# A helical minibinder against a plant SKP1-like protein

We begin with an 85-residue minibinder and its target, an SKP1-like protein from land plants.

The target sequence: MAEQRVKLRSSDDEMFEVDEAVAFESQAVKNMIEDTGKDAVIPLPNVSSKILAKVIEYCKYHVDNQKQGEDKPPASEDEIKAWDADFVKVDQATLFDLILFNIKNDFTPEEEEEVRRENQWAFE

The starting design: SRNMIMLKQLRIVLGYSQVYVAKGKKSKLVNERLVQFIRIAIEFMPKRDQKIFRKKLDKAADSGSLKIIVDLLEETYNFLFKYFQ

The two are predicted to dock like this:
Amino acid sequence: MAEQRVKLRSSDDEMFEVDEAVAFESQAVKNMIEDTGKDAVIPLPNVSSKILAKVIEYCKYHVDNQKQGEDKPPASEDEIKAWDADFVKVDQATLFDLILFNIKNDFTPEEEEEVRRENQWAFE
Amino acid sequence: SRNMIMLKQLRIVLGYSQVYVAKGKKSKLVNERLVQFIRIAIEFMPKRDQKIFRKKLDKAADSGSLKIIVDLLEETYNFLFKYFQ
């Protein structure tokens, strides 16, 4: 089956082209594709190119591991765990943004407003 | 100041995480990232308290429970909020 490519645009206007399978590994990105349509450039206005690159790196690793057994042995649970631990070994600001990217995708506008209102001093 | 940045980020992450838990959401990836974030925050504590909190963090991580991890995130925030006064 021919692999379809998806074009993503970060908040700082950097373009990323990835396989559909890779993009779908992130539920947040998958939701945006389903809302926009995969034939168009999918804007990701809440994620910088730095963060999006990390998201894509994660997704590629895990998709590649799902292609087990054909040309190489599949990664063990311990190898995947070690890779995941090393992957999140990033600076504080990047980790903060990654956490919010994963959590906020499931939020309604009302839930977002509640968090911002309840914690307003932190959002200066 | 780097202390104020850490407090603000902890407050924000805690706020979103508590709503995420209340929604019944679960994610191994979110668990792992929260554990690493708490580990960074612990480095801002006095050395004695770092040892105590690292043990709590290991236990929370081993539980696999997002609720337990978020409860420790709140405890970490409360500690640093008081300590930085």

The binder lays its first two helices against the C-terminal part of the target. Helix 1 runs from target Q92 past F96 and L100 to F107, with target W121 and A122 along one side. Helix 2 covers target V88, L95, L98, I99 and I103, and helix 4 reaches in to touch W121.

Every structure here is a model, and every verdict on binding comes from calculation, with nothing measured. We compare each mutant with the parent sequence, meaning the best design so far, and a mutation carries forward only if it improves on that parent.

## Around target W121, V88 and D106

We start in helix 4 with Y77F, at a tyrosine that rests against target W121. The mutation is predicted to be neutral. Phenylalanine makes the same contact, so the hydroxyl seems dispensable.

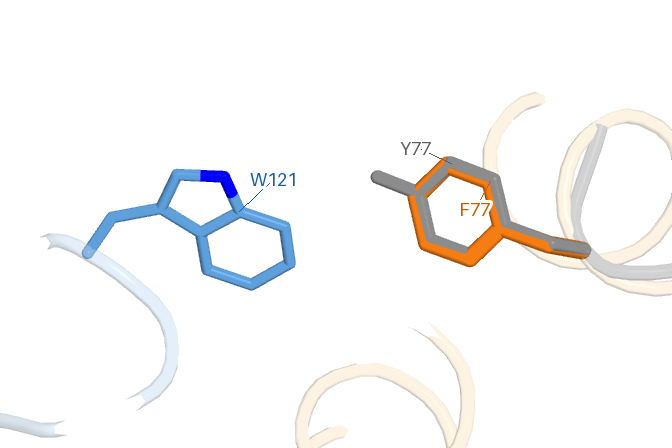
Y77F beside target W121, with the old side chain in gray, the new one in orange and target residues in blue. The close-ups each come from a single predicted structure, whose polar contacts are dashed; only those that persist from model to model count as bonds in the text.

In helix 1, R11K replaces an arginine that hydrogen-bonds to target N119 and lies against it, W121 and A122. Computed binding holds steady. Lysine, also long and positive, keeps all of these interactions, and binder L7 now touches W121.

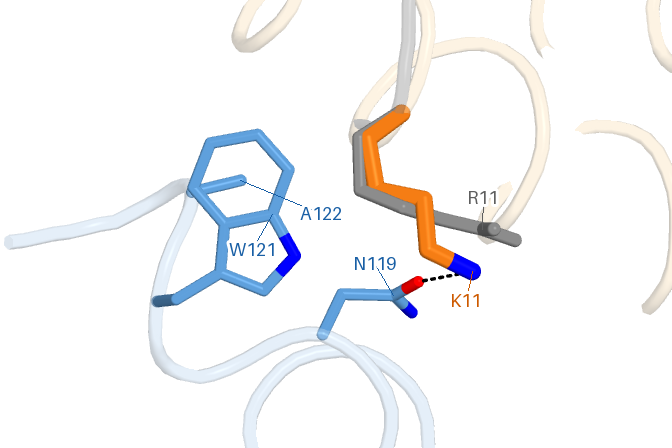
R11K with target N119, W121 and A122.

Over in helix 2, Q36L changes a glutamine that leans on target V88. The modelled interaction stays about as strong. Leucine touches the same valine, and its greater hydrophobicity brings no evident reward.

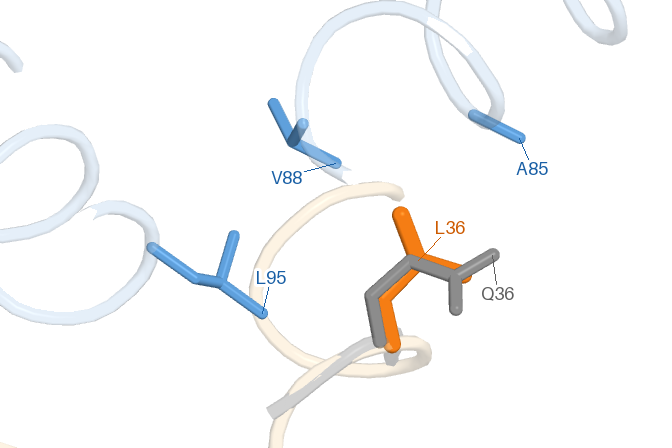
Q36L with target A85, V88 and L95.

Now take K23A. This lysine forms a salt bridge with target E111, hydrogen-bonds to the backbone of D106, and lies along D106 and F107. Computed binding goes down. Alanine only grazes E111, and although binder K25 picks up a backbone bond to D106 and helix 1 adds contacts elsewhere, they do not compensate. This acidic patch probably needs the lysine's reach and charge.

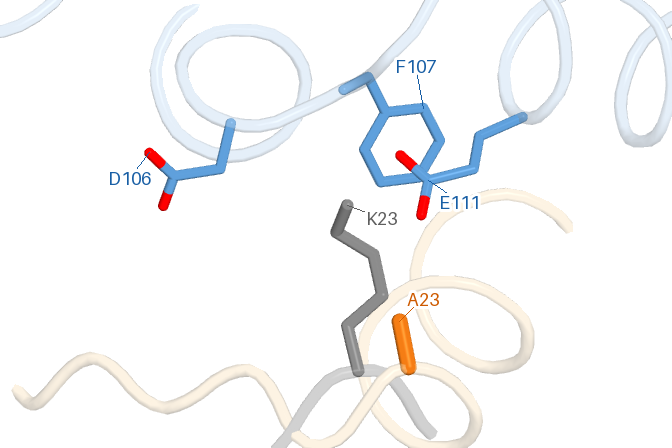
K23A with target D106, F107 and E111.

## The flanks at target D84 and W121

E32M removes a binder glutamate that sits close to the like charge of target D84. The predicted effect is negligible. Methionine settles against D84, so relieving the repulsion is apparently not enough by itself.

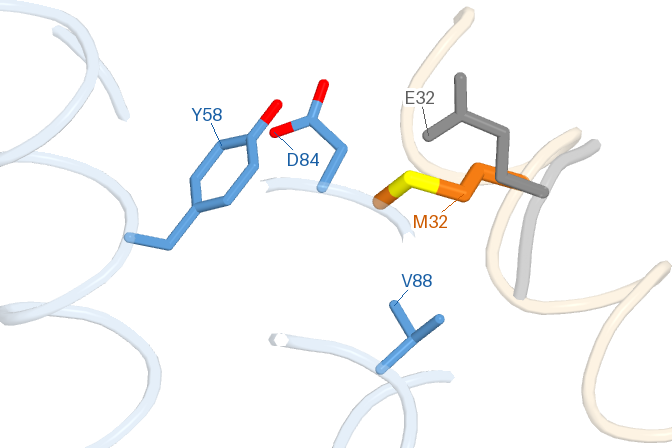
E32M with target Y58, D84 and V88.

Y77R returns to the tyrosine on target W121. Here the modelled interaction gets weaker. Arginine finds no steady contact with the target, and since phenylalanine was tolerated, the position seems to prefer an aromatic ring to a flexible, charged chain.

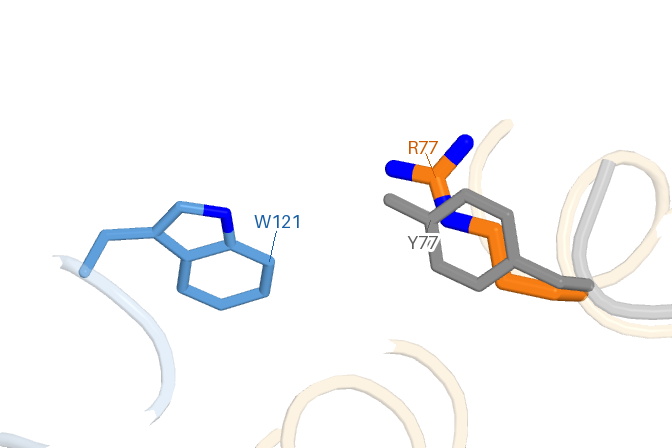
Y77R beside target W121.

With E32L we again replace the glutamate near target D84. The predicted effect is positive, and this mutant becomes the parent sequence. Leucine touches both D84 and V88, while binder Q36 gains contacts with target K89 and L95. Methionine also removed the charge, so the advantage plausibly comes from the fit of leucine's branched shape.

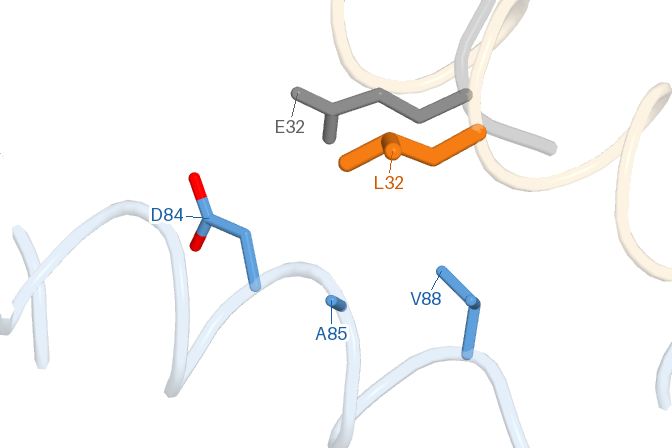
E32L with target D84, A85 and V88.

## Contacts with target Q92, Y58 and N119

Near the start of helix 1, M6I swaps a methionine that rests on target Q92. Computed binding is essentially unchanged. Isoleucine hardly reaches Q92, and a salt bridge from binder K25 to target D106 disappears, suggesting that neither contact carries much weight.

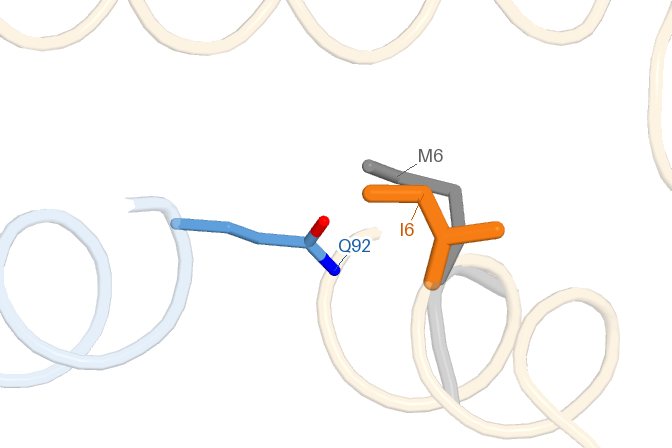
M6I beside target Q92.

L29F enlarges a helix 2 leucine that sits against target Y58. This is predicted to be deleterious. The ring touches Y58 and N102, but binder R33 loses its hydrogen bond to N102, Q36 leaves target K89, and the K25 salt bridge goes. The extra bulk may disturb how helix 2 sits.

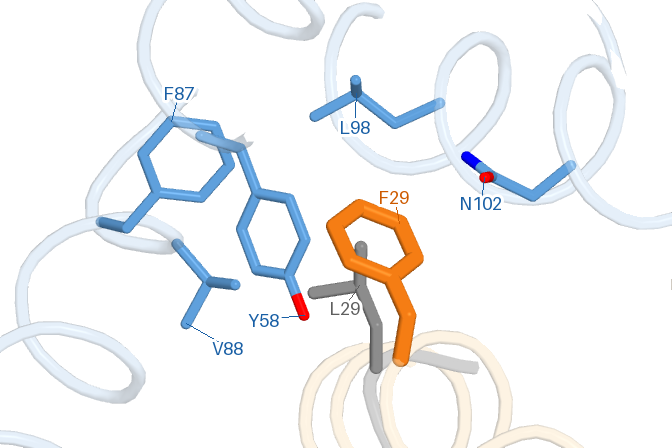
L29F with target Y58, F87, V88, L98 and N102.

Next is R11I, at the arginine that bonds to target N119 and touches W121 and A122. The prediction is neutral. Isoleucine keeps only W121, and binder Y77 loses its own contact with that tryptophan. The N119 bond therefore looks optional, and lost contact with W121 may not fully explain the Y77R result.

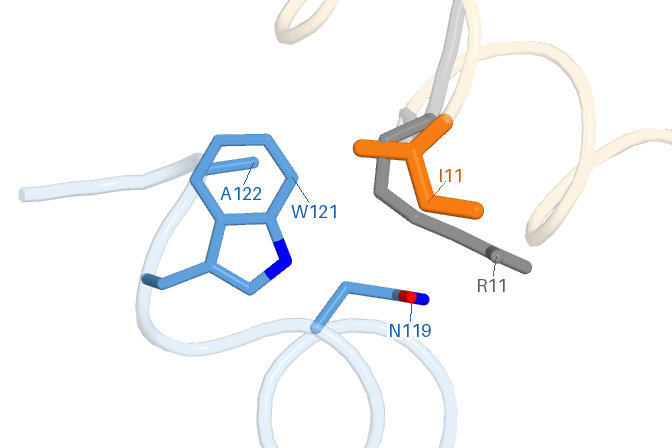
R11I with target N119, W121 and A122.

## The patch at target D84 and V88

L32A trims the parent's leucine, which lies on target D84 and V88. The predicted effect is negative. Alanine makes no lasting contact, binder Q36 lets go of target K89 and L95, and binder R33 loses its bond to N102. A methyl group is probably too short to cover this patch.

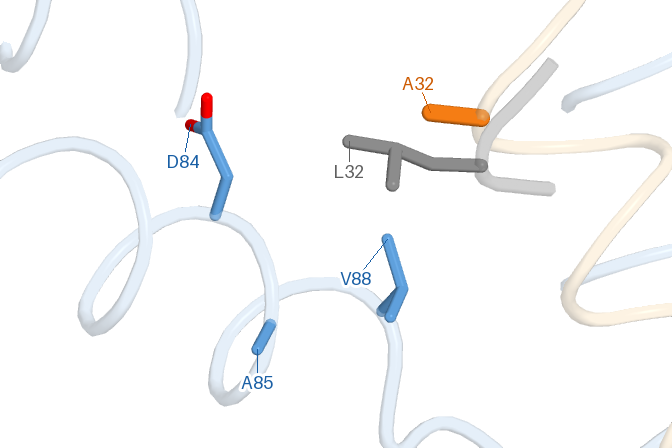
L32A with target D84, A85 and V88.

L32Y puts a large aromatic in place of that same leucine. Computed binding falls. Tyrosine still touches target D84 and V88 and even hydrogen-bonds to the backbone of D84 and A85, but binder R33 loses V88, and Q36 loses K89 and L95. The ring seems to gain its bonds at its neighbours' expense.

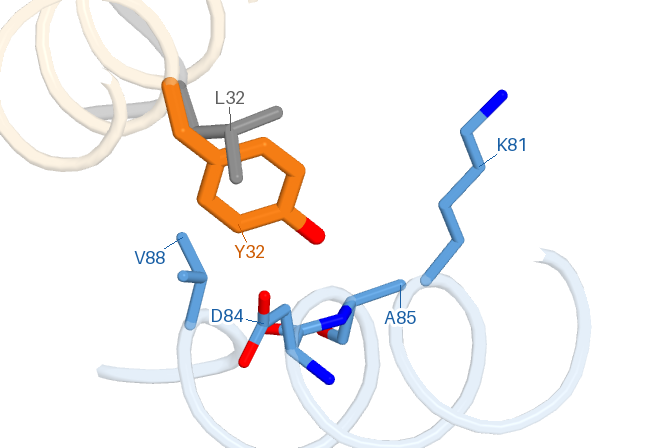
L32Y with target K81, D84, A85 and V88.

## Along helix 1

I5T alters an isoleucine that only brushes target Q92. The modelled interaction is much the same. Threonine brushes it too, as we might expect at the fringe of a site.

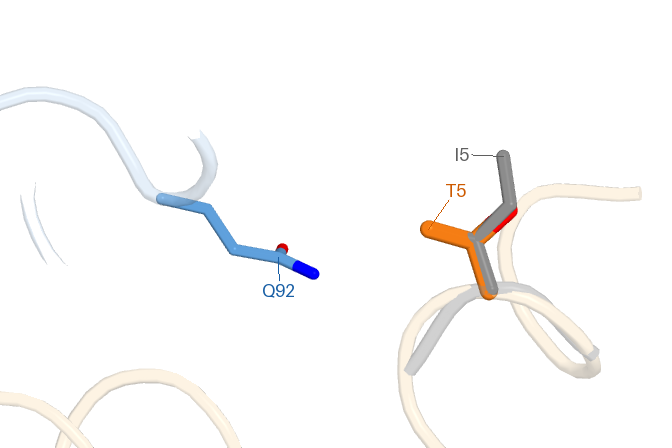
I5T beside target Q92.

One turn along, Q9L replaces a glutamine that hydrogen-bonds to target Q92 and touches F96. Computed binding shows no real change. Leucine contacts both residues without the bond, while binder I12, F37 and I40 lose contact with target L100, F96 and Q92 respectively. Its own nonpolar packing may offset those losses.

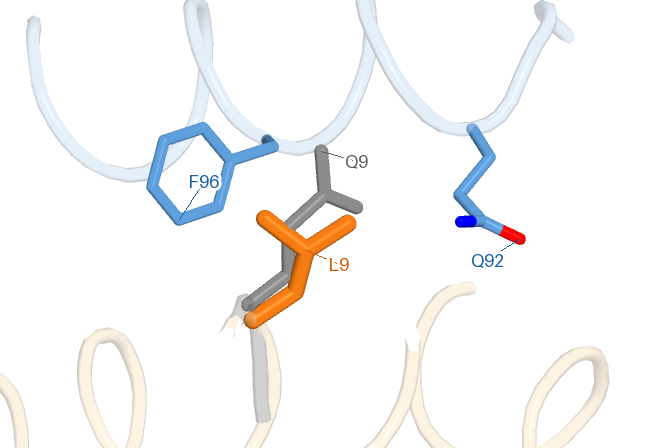
Q9L with target Q92 and F96.

Another turn brings us to V13Y, at a valine that sits on target F96. The modelled interaction gets far weaker. The complex can no longer be placed with confidence, so we have no new contacts to read. Most likely, tyrosine is too large for a position pressed against the target's hydrophobic surface.

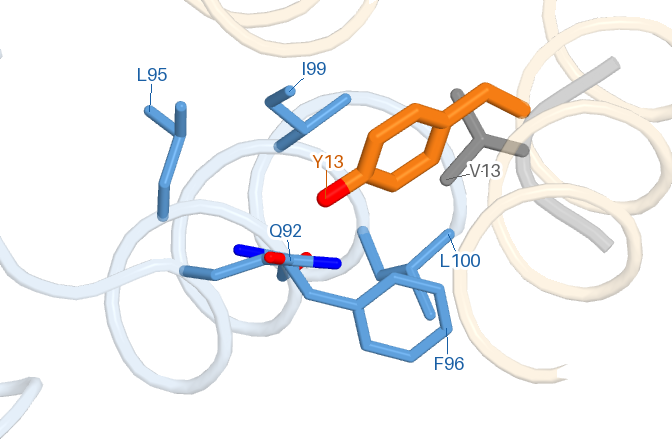
V13Y with target Q92, L95, F96, I99 and L100.

K8V shortens a lysine that lies across target W121 and A122. It is predicted to be neutral. Valine keeps both contacts, and binder V19 gains one with target V115. Nonpolar contact without a charge appears sufficient here.

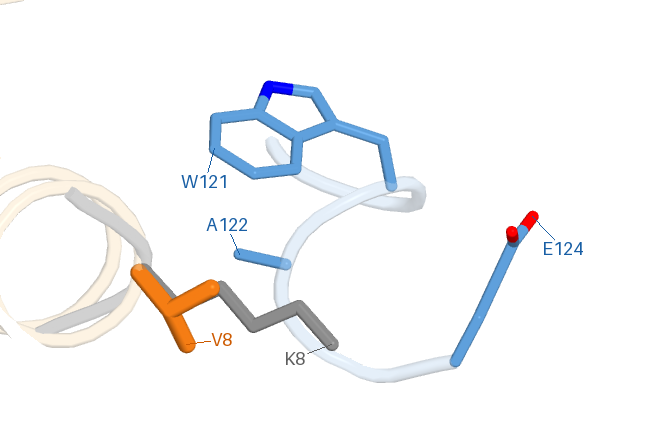
K8V with target W121, A122 and E124.

## From target L95 to F107

In helix 2, R33L changes an arginine that stretches over target V88, L95, L98 and I99 and hydrogen-bonds to N102. Computed binding goes up, and the mutation joins E32L in the parent sequence. Leucine keeps L95, L98 and I99, while binder L29 and V30 now touch N102. The hydrogen bond and the V88 contact are gone, as is the contact of binder Q36 with target K89. This hydrophobic patch probably suits leucine because it no longer has to accommodate a charge.

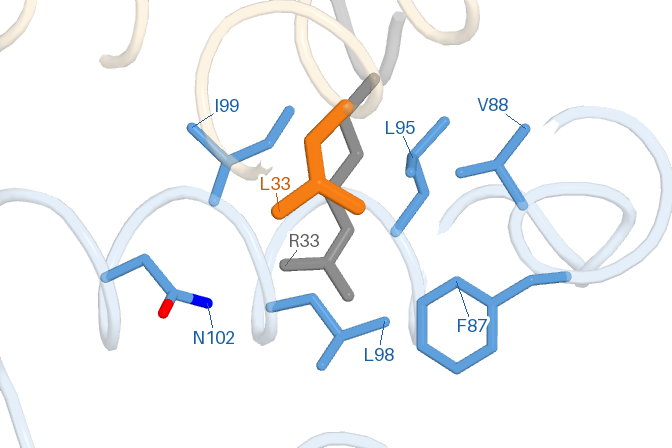
R33L with target F87, V88, L95, L98, I99 and N102.

Y20W enlarges a helix 1 tyrosine that packs against target I103 and F107. Predicted binding stays level. Tryptophan holds both contacts, though binder K23 slips off F107, and L29 and V30 leave N102. The larger ring seems to fit without adding anything.

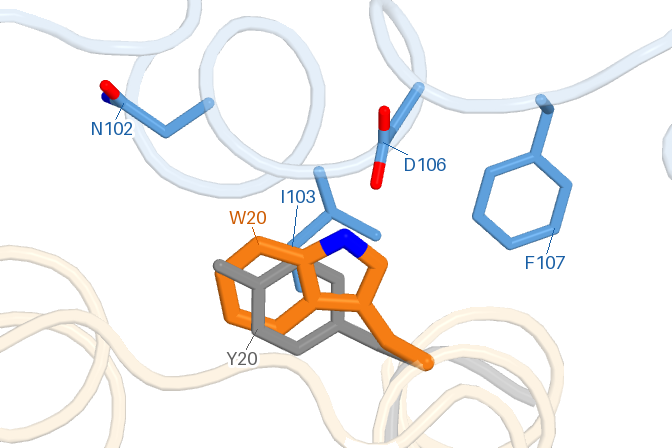
Y20W with target N102, I103, D106 and F107.

## What this target wants from a binder

The best design carries E32L and R33L. Its predicted binding is far stronger than that of the starting design, and its interface is modelled with confidence.

The final sequence: SRNMIMLKQLRIVLGYSQVYVAKGKKSKLVNLLLVQFIRIAIEFMPKRDQKIFRKKLDKAADSGSLKIIVDLLEETYNFLFKYFQ

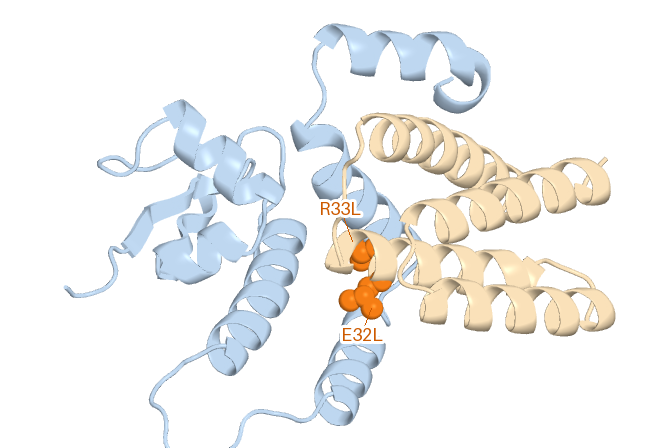
The final complex, with the target in pale blue, the binder in pale orange and the side chains that differ from the start as orange spheres.

The predictions favor a hydrophobic centre with side chains of the right size. On the binder, that means leucine at 33 against target L95, L98 and I99, leucine at 32 beside target D84, and a small residue such as valine at 13 against target F96. Binder I12, Y16, L34 and F37 also cover this surface in the model, although their importance is untested.

Around that centre, the models favor lysine at binder position 23 for target D106 and E111, and accept either aromatic tried at 20 or 77. Positions 5, 6, 8, 9, 11 and 36 tolerate the substitutions we have seen.

The predictions argue against bulky rings at 13, 29 and 32, alanine at 23 or 32, and arginine at 33 or 77. In the centre of this site, they reward a nonpolar side chain that fits over one that adds a hydrogen bond.